Editing a nanobody against a DUF374 domain-containing protein

The target is a DUF374 domain-containing protein from Pseudomonadota: MDELQAIESISASMRRIFEKVLVATDVKGTSGTCIYASILLQQSLDRFGGCETVVRGGDGLSDGGVRDMVGVWHGHYWVEGVTSSGTPFLADISADQFGWPSVVVLPLAEARSRYVPGNDEPCGQAVEDETRRMVQALET

The starting nanobody, numbered sequentially along its chain: QLQLVESGGGLVQAGGSMRLSCAASGSVFVIIMGWHRQAPGKQRELVAAIFDDAIRYDDSVKGRFTISRDNTKNTVYLQMNSLKVEDTAVYYCARYVLGRGLLTYWGQGTQVTVSS

Structure prediction before any mutation:
């Protein structure tokens, strides 16, 4: 329980940082800000949270996604991980676009009512592609 | 390019205090600052990190170490009190920037040796 509070604290800090980054940059006009947020969050939790994490996601159709407040499914990316004591969890710092709190940290079993991961290979490729775009945009 | 200059290490008796500092030069968008340490035969580990408005400490140093920053000098500090022999390590300052994910720039490290 204290581990999830620590993860939530880091996630809240990363949400605030993410908001500042969005204000400072409009380099792509991309609709994929949740993947930026998930990459930053995953790496921050891995380095500062004492946990192992991965970005997950789905397309909101036949390959996973997130359910909004009124039951509609959307494409989205988020972070899943396991705490140092072995507790599976989900973290999401861009959930407010679906009517949820802006920072969501839940035990993984509870999160599955809202979040269903799609296939890992397409998700991993999307993360790598978006990370490459981020670097190229900042360099121009 | 980001360049980090660390200072303040050395020899200190157990129970003593020491303050490390790390000044940065260069023009990058730094989002997190921190200190790590590496004891002989061990992996480098986080000591403390300072976010925009939050601070995190490793459990082994809570209540004894304090991280702080001076944004006017682009400098981060680590105040180490009640030092123990187990705190002996090379201490590295770090800056975390947005790039291909969260990139880390390291200082060259400064030796801290705590004698009994």
């Amino acid at each position: 329980m204290d581990e999830l509070q620590a993860i939530e604290s880091i996630s809240a800090s990363m949400r605030r940082i993410f908001e500042k980054v969005l204000v400072a940059t409009d380099v792509k006009g991309t609709s994929g800000t949740c993947i930026y947020a998930s990459i930053l969050l995953q790496q921050s939790l891995d380095r500062f949270g004492g946990c192992e994490t991965v970005v997950r996601g789905g397309d909101g159709l036949s390959d996973g996604g997130v359910r909004d407040m009124v039951g509609v499914w959307h494409g989205h990316y988020w972070v899943e991980g396991v705490t140092s004591s072995g507790t599976p969890f989900l973290a999401d710092i861009s959930a407010d676009q679906f009517g949820w709190p802006s920072v969501v940290v839940l035990p993984l079993a509870e999160a599955r009512s809202r979040y269903v991961p799609g296939n890992d290979e397409p998700c991993g490729q999307a993360v790598e592609d978006e990370t490459r775009r981020m670097v190229q945009a900042l360099e121009t | 390019q980001l360049q980090l200059v660390e200072s303040g290490g050395g020899l200190v008796q157990a129970g003593g205090s020491m303050r490390l500092s790390c000044a940065a030069s260069g023009s990058v968008f730094v989002i997190i600052m921190g200190w790590h340490r590496q004891a002989p035969g061990k992996q480098r580990e986080l000591v403390a990190a300072i976010f925009d408005d939050a601070i995190r400490y490793d459990d082994s140093v809570k209540g004894r170490f304090t991280i702080s920053r001076d944004n006017t000098k682009n400098t981060v500090y680590l105040q180490m009190n009640s030092l123990k022999v187990e705190d002996t390590a090379v201490y590295y300052c770090a800056r975390y920037v947005l790039g291909r994910g969260l990139l880390t720039y390291w200082g060259q490290g400064t030796q801290v040796t705590v004698s009994s």

All structures and outcomes here are computed predictions, and none comes from an assay.

The starting nanobody is our baseline. In its CDR3 loop, Tyr96 rests against target Phe48 and Thr104 hydrogen-bonds to target Arg47. True or false: isoleucine in place of Tyr96 and glutamate in place of Thr104 would improve binding? False, the design is predicted to underperform, so both edits are dropped. It finds no reliable pose, and neither edit can be singled out.

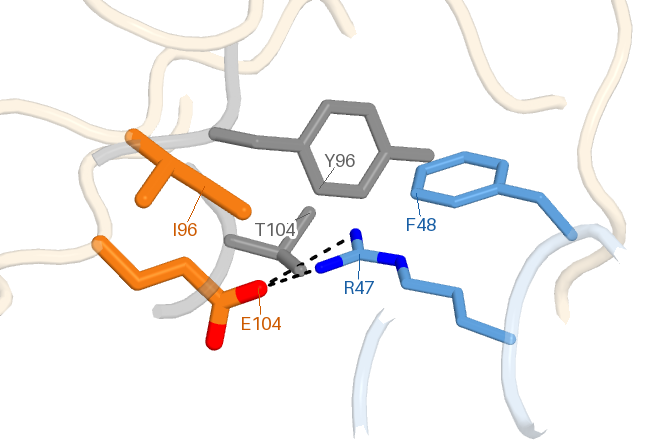
Tyr96 to isoleucine and Thr104 to glutamate near target Arg47 and Phe48, with old side chains gray, new ones orange and target residues blue. Each close-up shows one of several predicted models, with close polar atoms joined by dashes; the text goes by what most predictions agree on, which may be fewer bonds.

Binder Arg56 touches target Ile10, Gly101 grazes target Ile39 and Gln43, and Leu102 meets target Gln43 and Arg47 through packing and backbone hydrogen bonds. Do glycine, valine and lysine in their respective places strengthen binding? No, predicted binding gets far weaker. No dependable pose emerges to explain why.

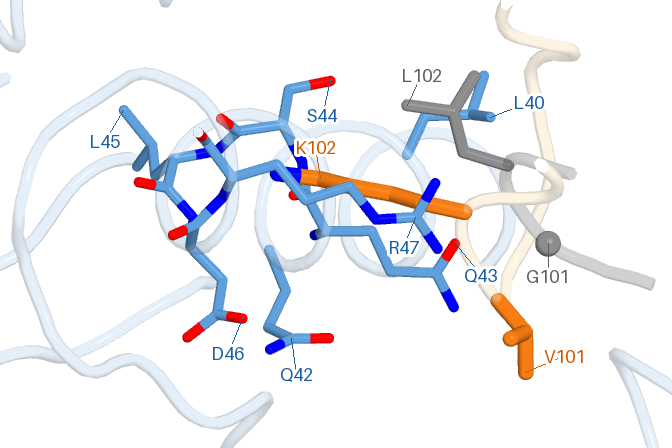
Leu102 to lysine and Gly101 to valine, overlaid on the earlier pose, near target Gln43 and Arg47.

Binder Met33 has no steady target contact, and Leu98 only brushes target Val21, Leu40 and Leu138. Glutamate in place of Met33 with alanine in place of Leu98 makes a better binder: agree or disagree? Agree, it is predicted to bind far better and becomes the baseline. Ala98 settles against target Val21, the backbone of binder Gly99 hydrogen-bonds to target Tyr36, and CDR1 gains packing on target Ile17 and Lys20. The smaller residue may let CDR3 seat closer, though Glu33 could contribute without steady contact.

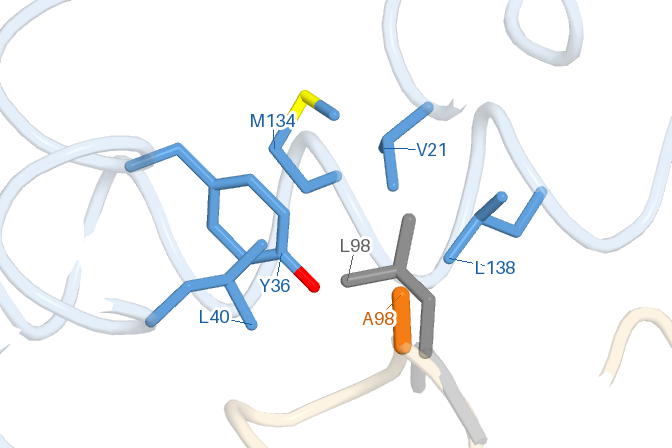
Leu98 to alanine near target Val21, Tyr36 and Leu40.

Binder Phe29 covers target Lys20, Val21 and Ala24, while Tyr96 meets target Phe48. Does tyrosine in place of Phe29, with isoleucine in place of Tyr96, hurt or help? It hurts predicted binding greatly. No reliable pose appears, hinting that one or both original aromatic residues matter.

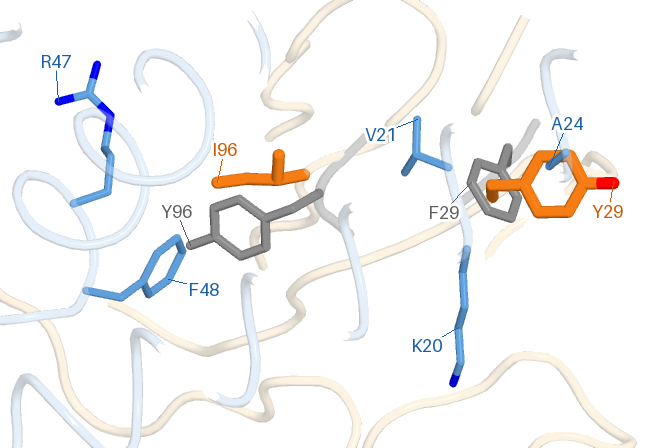
Phe29 to tyrosine and Tyr96 to isoleucine near target Val21 and Phe48.

Binder Phe29 lies on the target's Val21 patch, while Asp53 and Arg100 form salt bridges with target Arg16 and Glu128. With serine, glycine and alanine in their respective places, is binding weaker or stronger? Weaker, the prediction says. Ser29 loses steady contact and Gly53 loses its bridge, probably outweighing Ala100's packing against target Met134 and Val135.

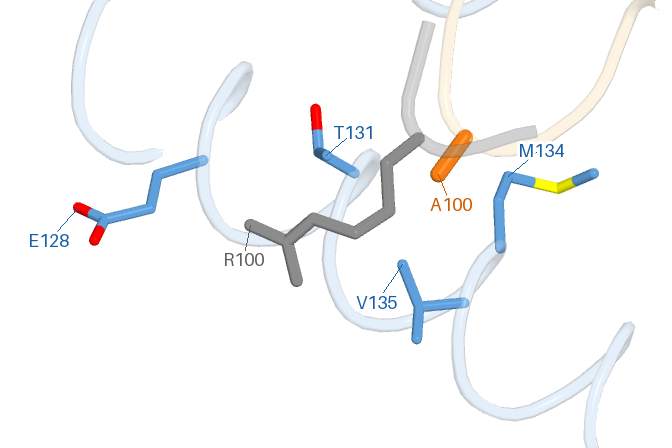
Arg100 to alanine near target Glu128, Met134 and Val135.

Binder Arg56 hydrogen-bonds to target Ser9 and Ser13, Gly101 skims the target around Gln43, and Thr104 bonds to target Arg47. Would threonine, tyrosine and glutamate in their respective places destabilise the complex? Yes, the modelled complex is greatly destabilised. Thr56 loses touch, although Tyr101 reaches target Gln43 and Thr131 and Glu104 forms a salt bridge with target Arg47. Perhaps position 101 accommodates a side chain poorly.

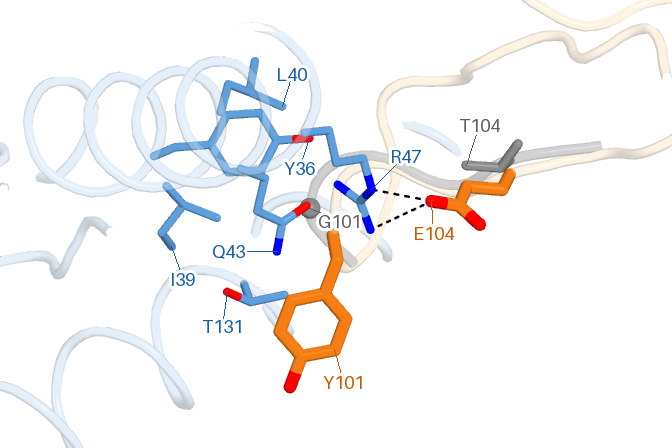
Gly101 to tyrosine and Thr104 to glutamate near target Gln43, Arg47 and Thr131.

Binder Ala54 scarcely reaches target Ser13, Arg56 bonds to target Ser9 and Ser13, and Arg100 pairs with target Glu128. True or false: leucine, isoleucine and alanine in their respective places would outperform the baseline? True, this design is predicted to bind better and becomes the baseline. Leu54 lies across target Ser9, Ile10 and Ser13, Ile56 grazes target Phe48, and Ala100 touches target Val135. Binder Phe51 and Ala98 also gain target Ile10 and Leu40, respectively. Added nonpolar packing plausibly repays the lost polar bonds.

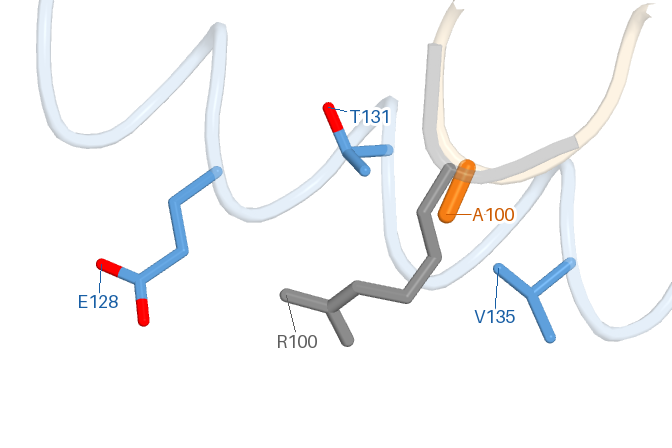
Arg100 to alanine near target Glu128, Thr131 and Val135.

Binder Phe51 nestles among target Ile10, Ser13, Met14, Ile17 and Phe48. Tyr96 also meets target Phe48, and Ala98 touches target Val21 and Leu40. Do tryptophan, arginine and serine in their respective places strengthen binding? No, computed binding gets far weaker. No pose is trustworthy; extra bulk, charge or polarity may suit these greasy surfaces poorly.

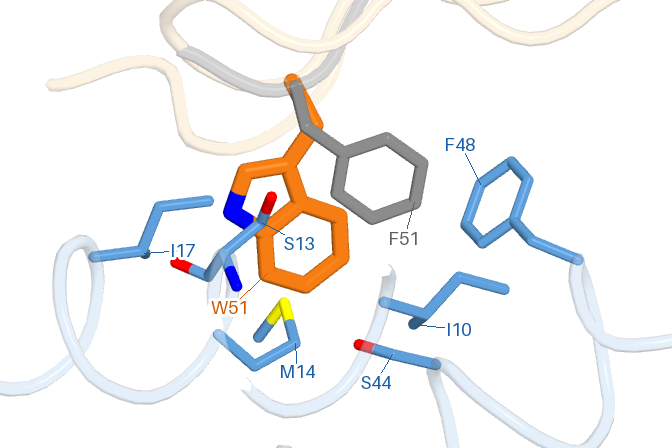
Phe51 to tryptophan, overlaid on the earlier pose, near target Met14, Ile17 and Phe48.

Binder Asp52 forms a salt bridge with target Lys20, and Gly101 skims target Tyr36, Ile39, Leu40 and Gln43. Tyrosine in place of Asp52 with alanine in place of Gly101 binds better: agree or disagree? Disagree, it is predicted to bind far worse. Without a reliable pose, crowding at either position is only a guess.

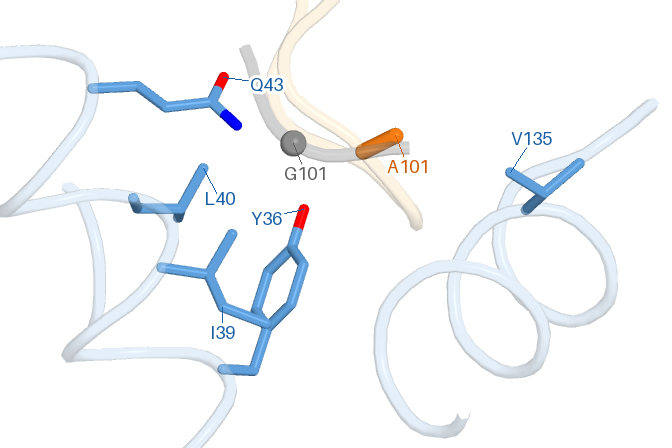
Gly101 to alanine, overlaid on the earlier pose, near target Ile39, Leu40 and Gln43.

Now put glutamine in place of Asp52, the partner of target Lys20, and isoleucine in place of Leu102, which holds target Gln43 and Arg47. Does that hurt or help? Neither, predicted binding is about equal and the baseline stays. Gln52 hydrogen-bonds to target Lys20 and touches Ile17, while binder Ile102 keeps the backbone bonds. Both seem to preserve the old residues' roles.

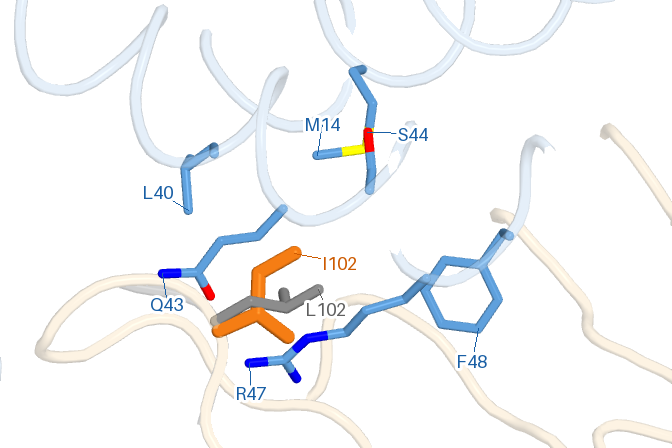
Leu102 to isoleucine near target Leu40, Gln43, Ser44 and Arg47.

Binder Asp53 bonds to target Ser13 and Arg16, Leu54 covers the target's Ile10 patch, and Ala100 meets target Val135. With glycine, alanine and arginine in their respective places, is binding weaker or stronger? Weaker is the expectation. Gly53 and Ala54 make little contact, and Arg100 packs without recovering its salt bridge. The losses in CDR2 are the likely cause.

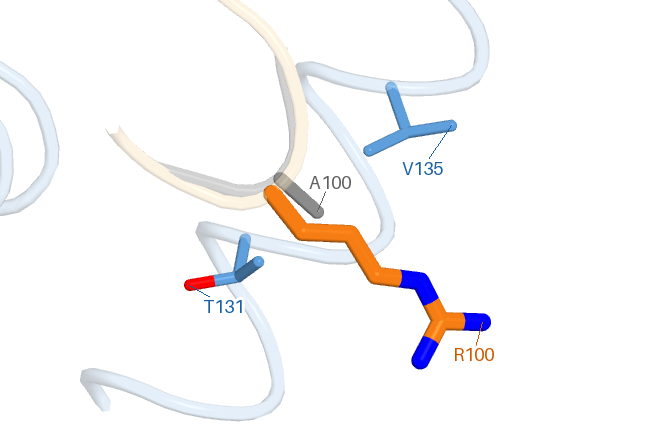
Ala100 to arginine near target Thr131 and Val135.

Binder Gly101 brushes the target around Leu40, and Leu102 holds target Gln43 and Arg47. Would leucine in place of Gly101 and tryptophan in place of Leu102 destabilise the complex? Yes, predicted stability falls sharply. Leu101 takes roughly the old leucine's site, while Trp102 moves toward target Thr131, Met134 and Val135. The loop apparently shifts, at a cost its new contacts cannot repay.

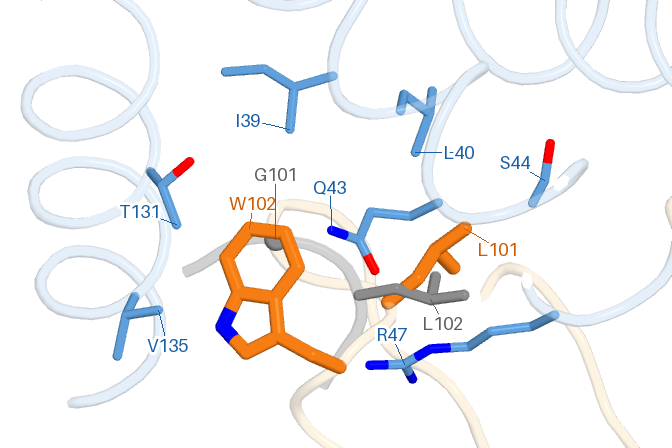
Leu102 to tryptophan and Gly101 to leucine near target Gln43, Arg47 and Val135, with the old binder overlaid on the new pose.

Binder Phe29 rests on target Lys20 and Val21, and Ile56 grazes target Phe48. True or false: serine in place of Phe29 and arginine in place of Ile56 would outperform the baseline? False, the design is predicted to underperform badly. Ser29 merely brushes target Ala24, while Arg56 regains target Ile10. Losing the ring is the likelier cause, since earlier baselines carry Arg56.

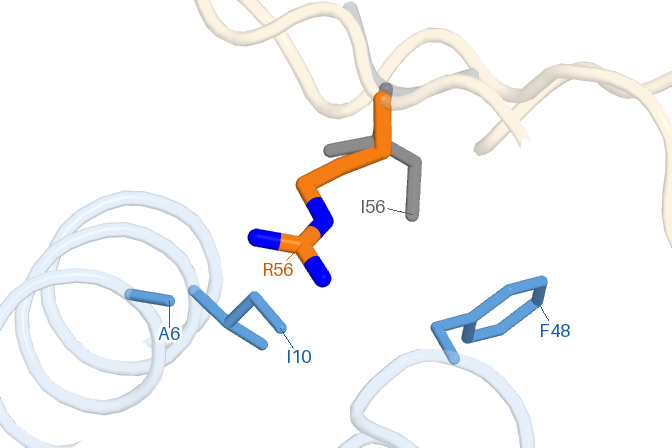
Ile56 to arginine near target Ala6, Ile10 and Phe48.

Binder Ile32 touches target Phe48, and Phe29 still covers target Lys20 and Val21. Do valine in place of Phe29 and leucine in place of Ile32 strengthen the hold? No, modelled binding gets far weaker. Leu32 keeps target Phe48 and adds Ile17, but binder Val29 makes no steady contact, again suggesting that the ring matters.

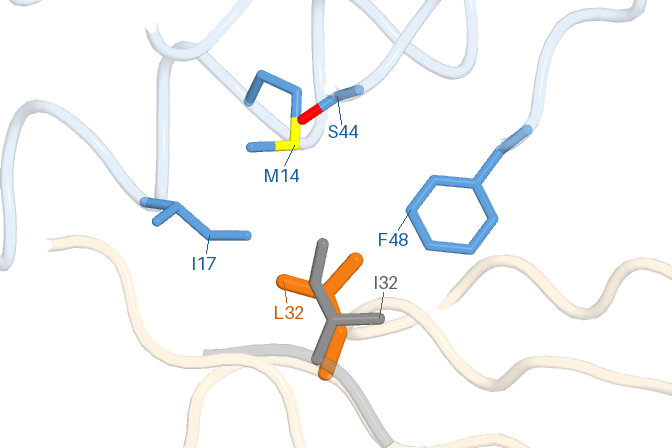
Ile32 to leucine near target Ile17 and Phe48.

Binder Ile56 grazes target Phe48, Gly99 bonds to target Tyr36, and Leu102 holds target Gln43 and Arg47. Valine, leucine and isoleucine in their respective places make a better binder: agree or disagree? Disagree, predicted binding is worse. The backbone bonds survive and Leu99 reaches target Leu138, while binder Ala98 loses target Leu40. These contacts do not clearly explain the decline.

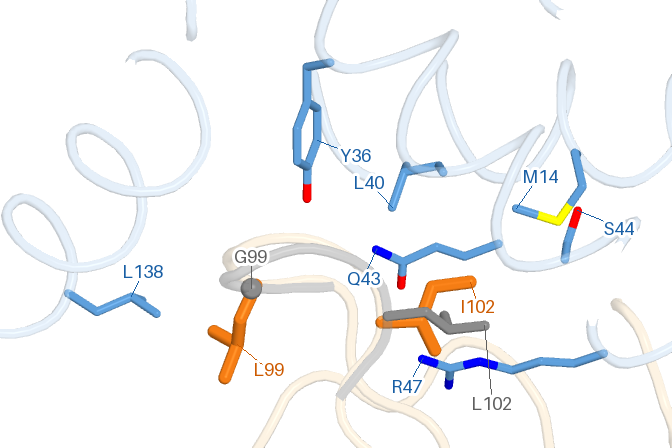
Leu102 to isoleucine and Gly99 to leucine near target Tyr36, Arg47 and Leu138.

Binder Phe29 and Asp52 both engage target Lys20, and Gly99 bonds to target Tyr36. Do proline, leucine and glutamate in their respective places hurt or help? They hurt computed binding severely. With all three loops altered and no dependable pose, the blame cannot be divided.

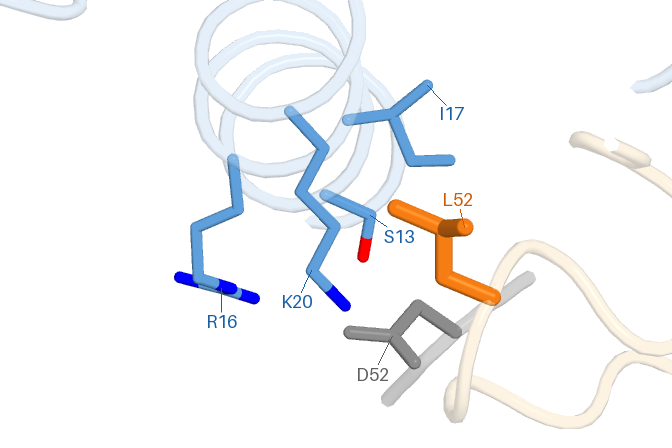
Asp52 to leucine, overlaid on the earlier pose, near target Arg16, Ile17 and Lys20.

Binder Asp53 bonds to target Ser13 and Arg16, Tyr96 meets target Phe48, and Leu102 holds target Gln43 and Arg47. With phenylalanine, serine and isoleucine in their respective places, is binding weaker or stronger? Far weaker, by prediction. Phe53 and Ser96 hardly reach the old partners, while Ile102 keeps the backbone bonds, so the lost salt bridge and aromatic packing are the likely causes.

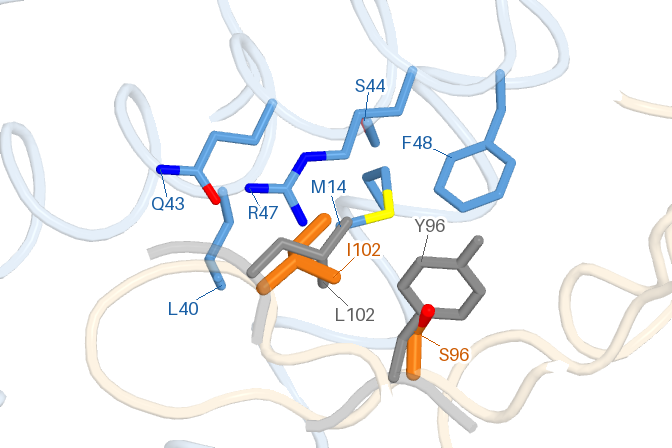
Leu102 to isoleucine and Tyr96 to serine near target Gln43, Arg47 and Phe48.

The best design overall, predicted to bind far better than the start, carries Glu33, Leu54, Ile56, Ala98 and Ala100: QLQLVESGGGLVQAGGSMRLSCAASGSVFVIIEGWHRQAPGKQRELVAAIFDDLIIYDDSVKGRFTISRDNTKNTVYLQMNSLKVEDTAVYYCARYVAGAGLLTYWGQGTQVTVSS

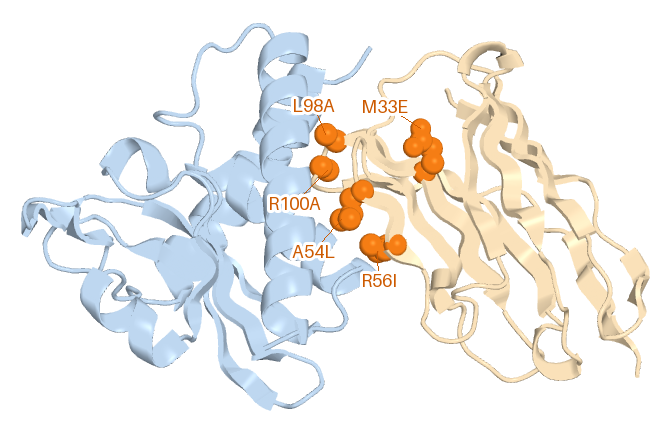
The final complex, with the target pale blue, the binder pale orange and side chains that differ from the start as orange spheres.

What, then, does this target want? The predictions favor nonpolar cover for its helices: binder Phe29 on target Val21, Phe51 and Leu54 around target Ile10, and Ile32 and Tyr96 on target Phe48. They favor binder Asp53 opposite target Arg16, and aspartate or glutamine at 52 opposite target Lys20.

In CDR3 they favor small residues, alanine at 98 and 100 and glycine at 99 and 101, followed by leucine or perhaps isoleucine at 102, with backbone bonds to target Gln43 and Arg47. They disfavor replacing binder Phe29, Asp53 or Tyr96, or enlarging those glycines, although each preference is inferred from edits made together.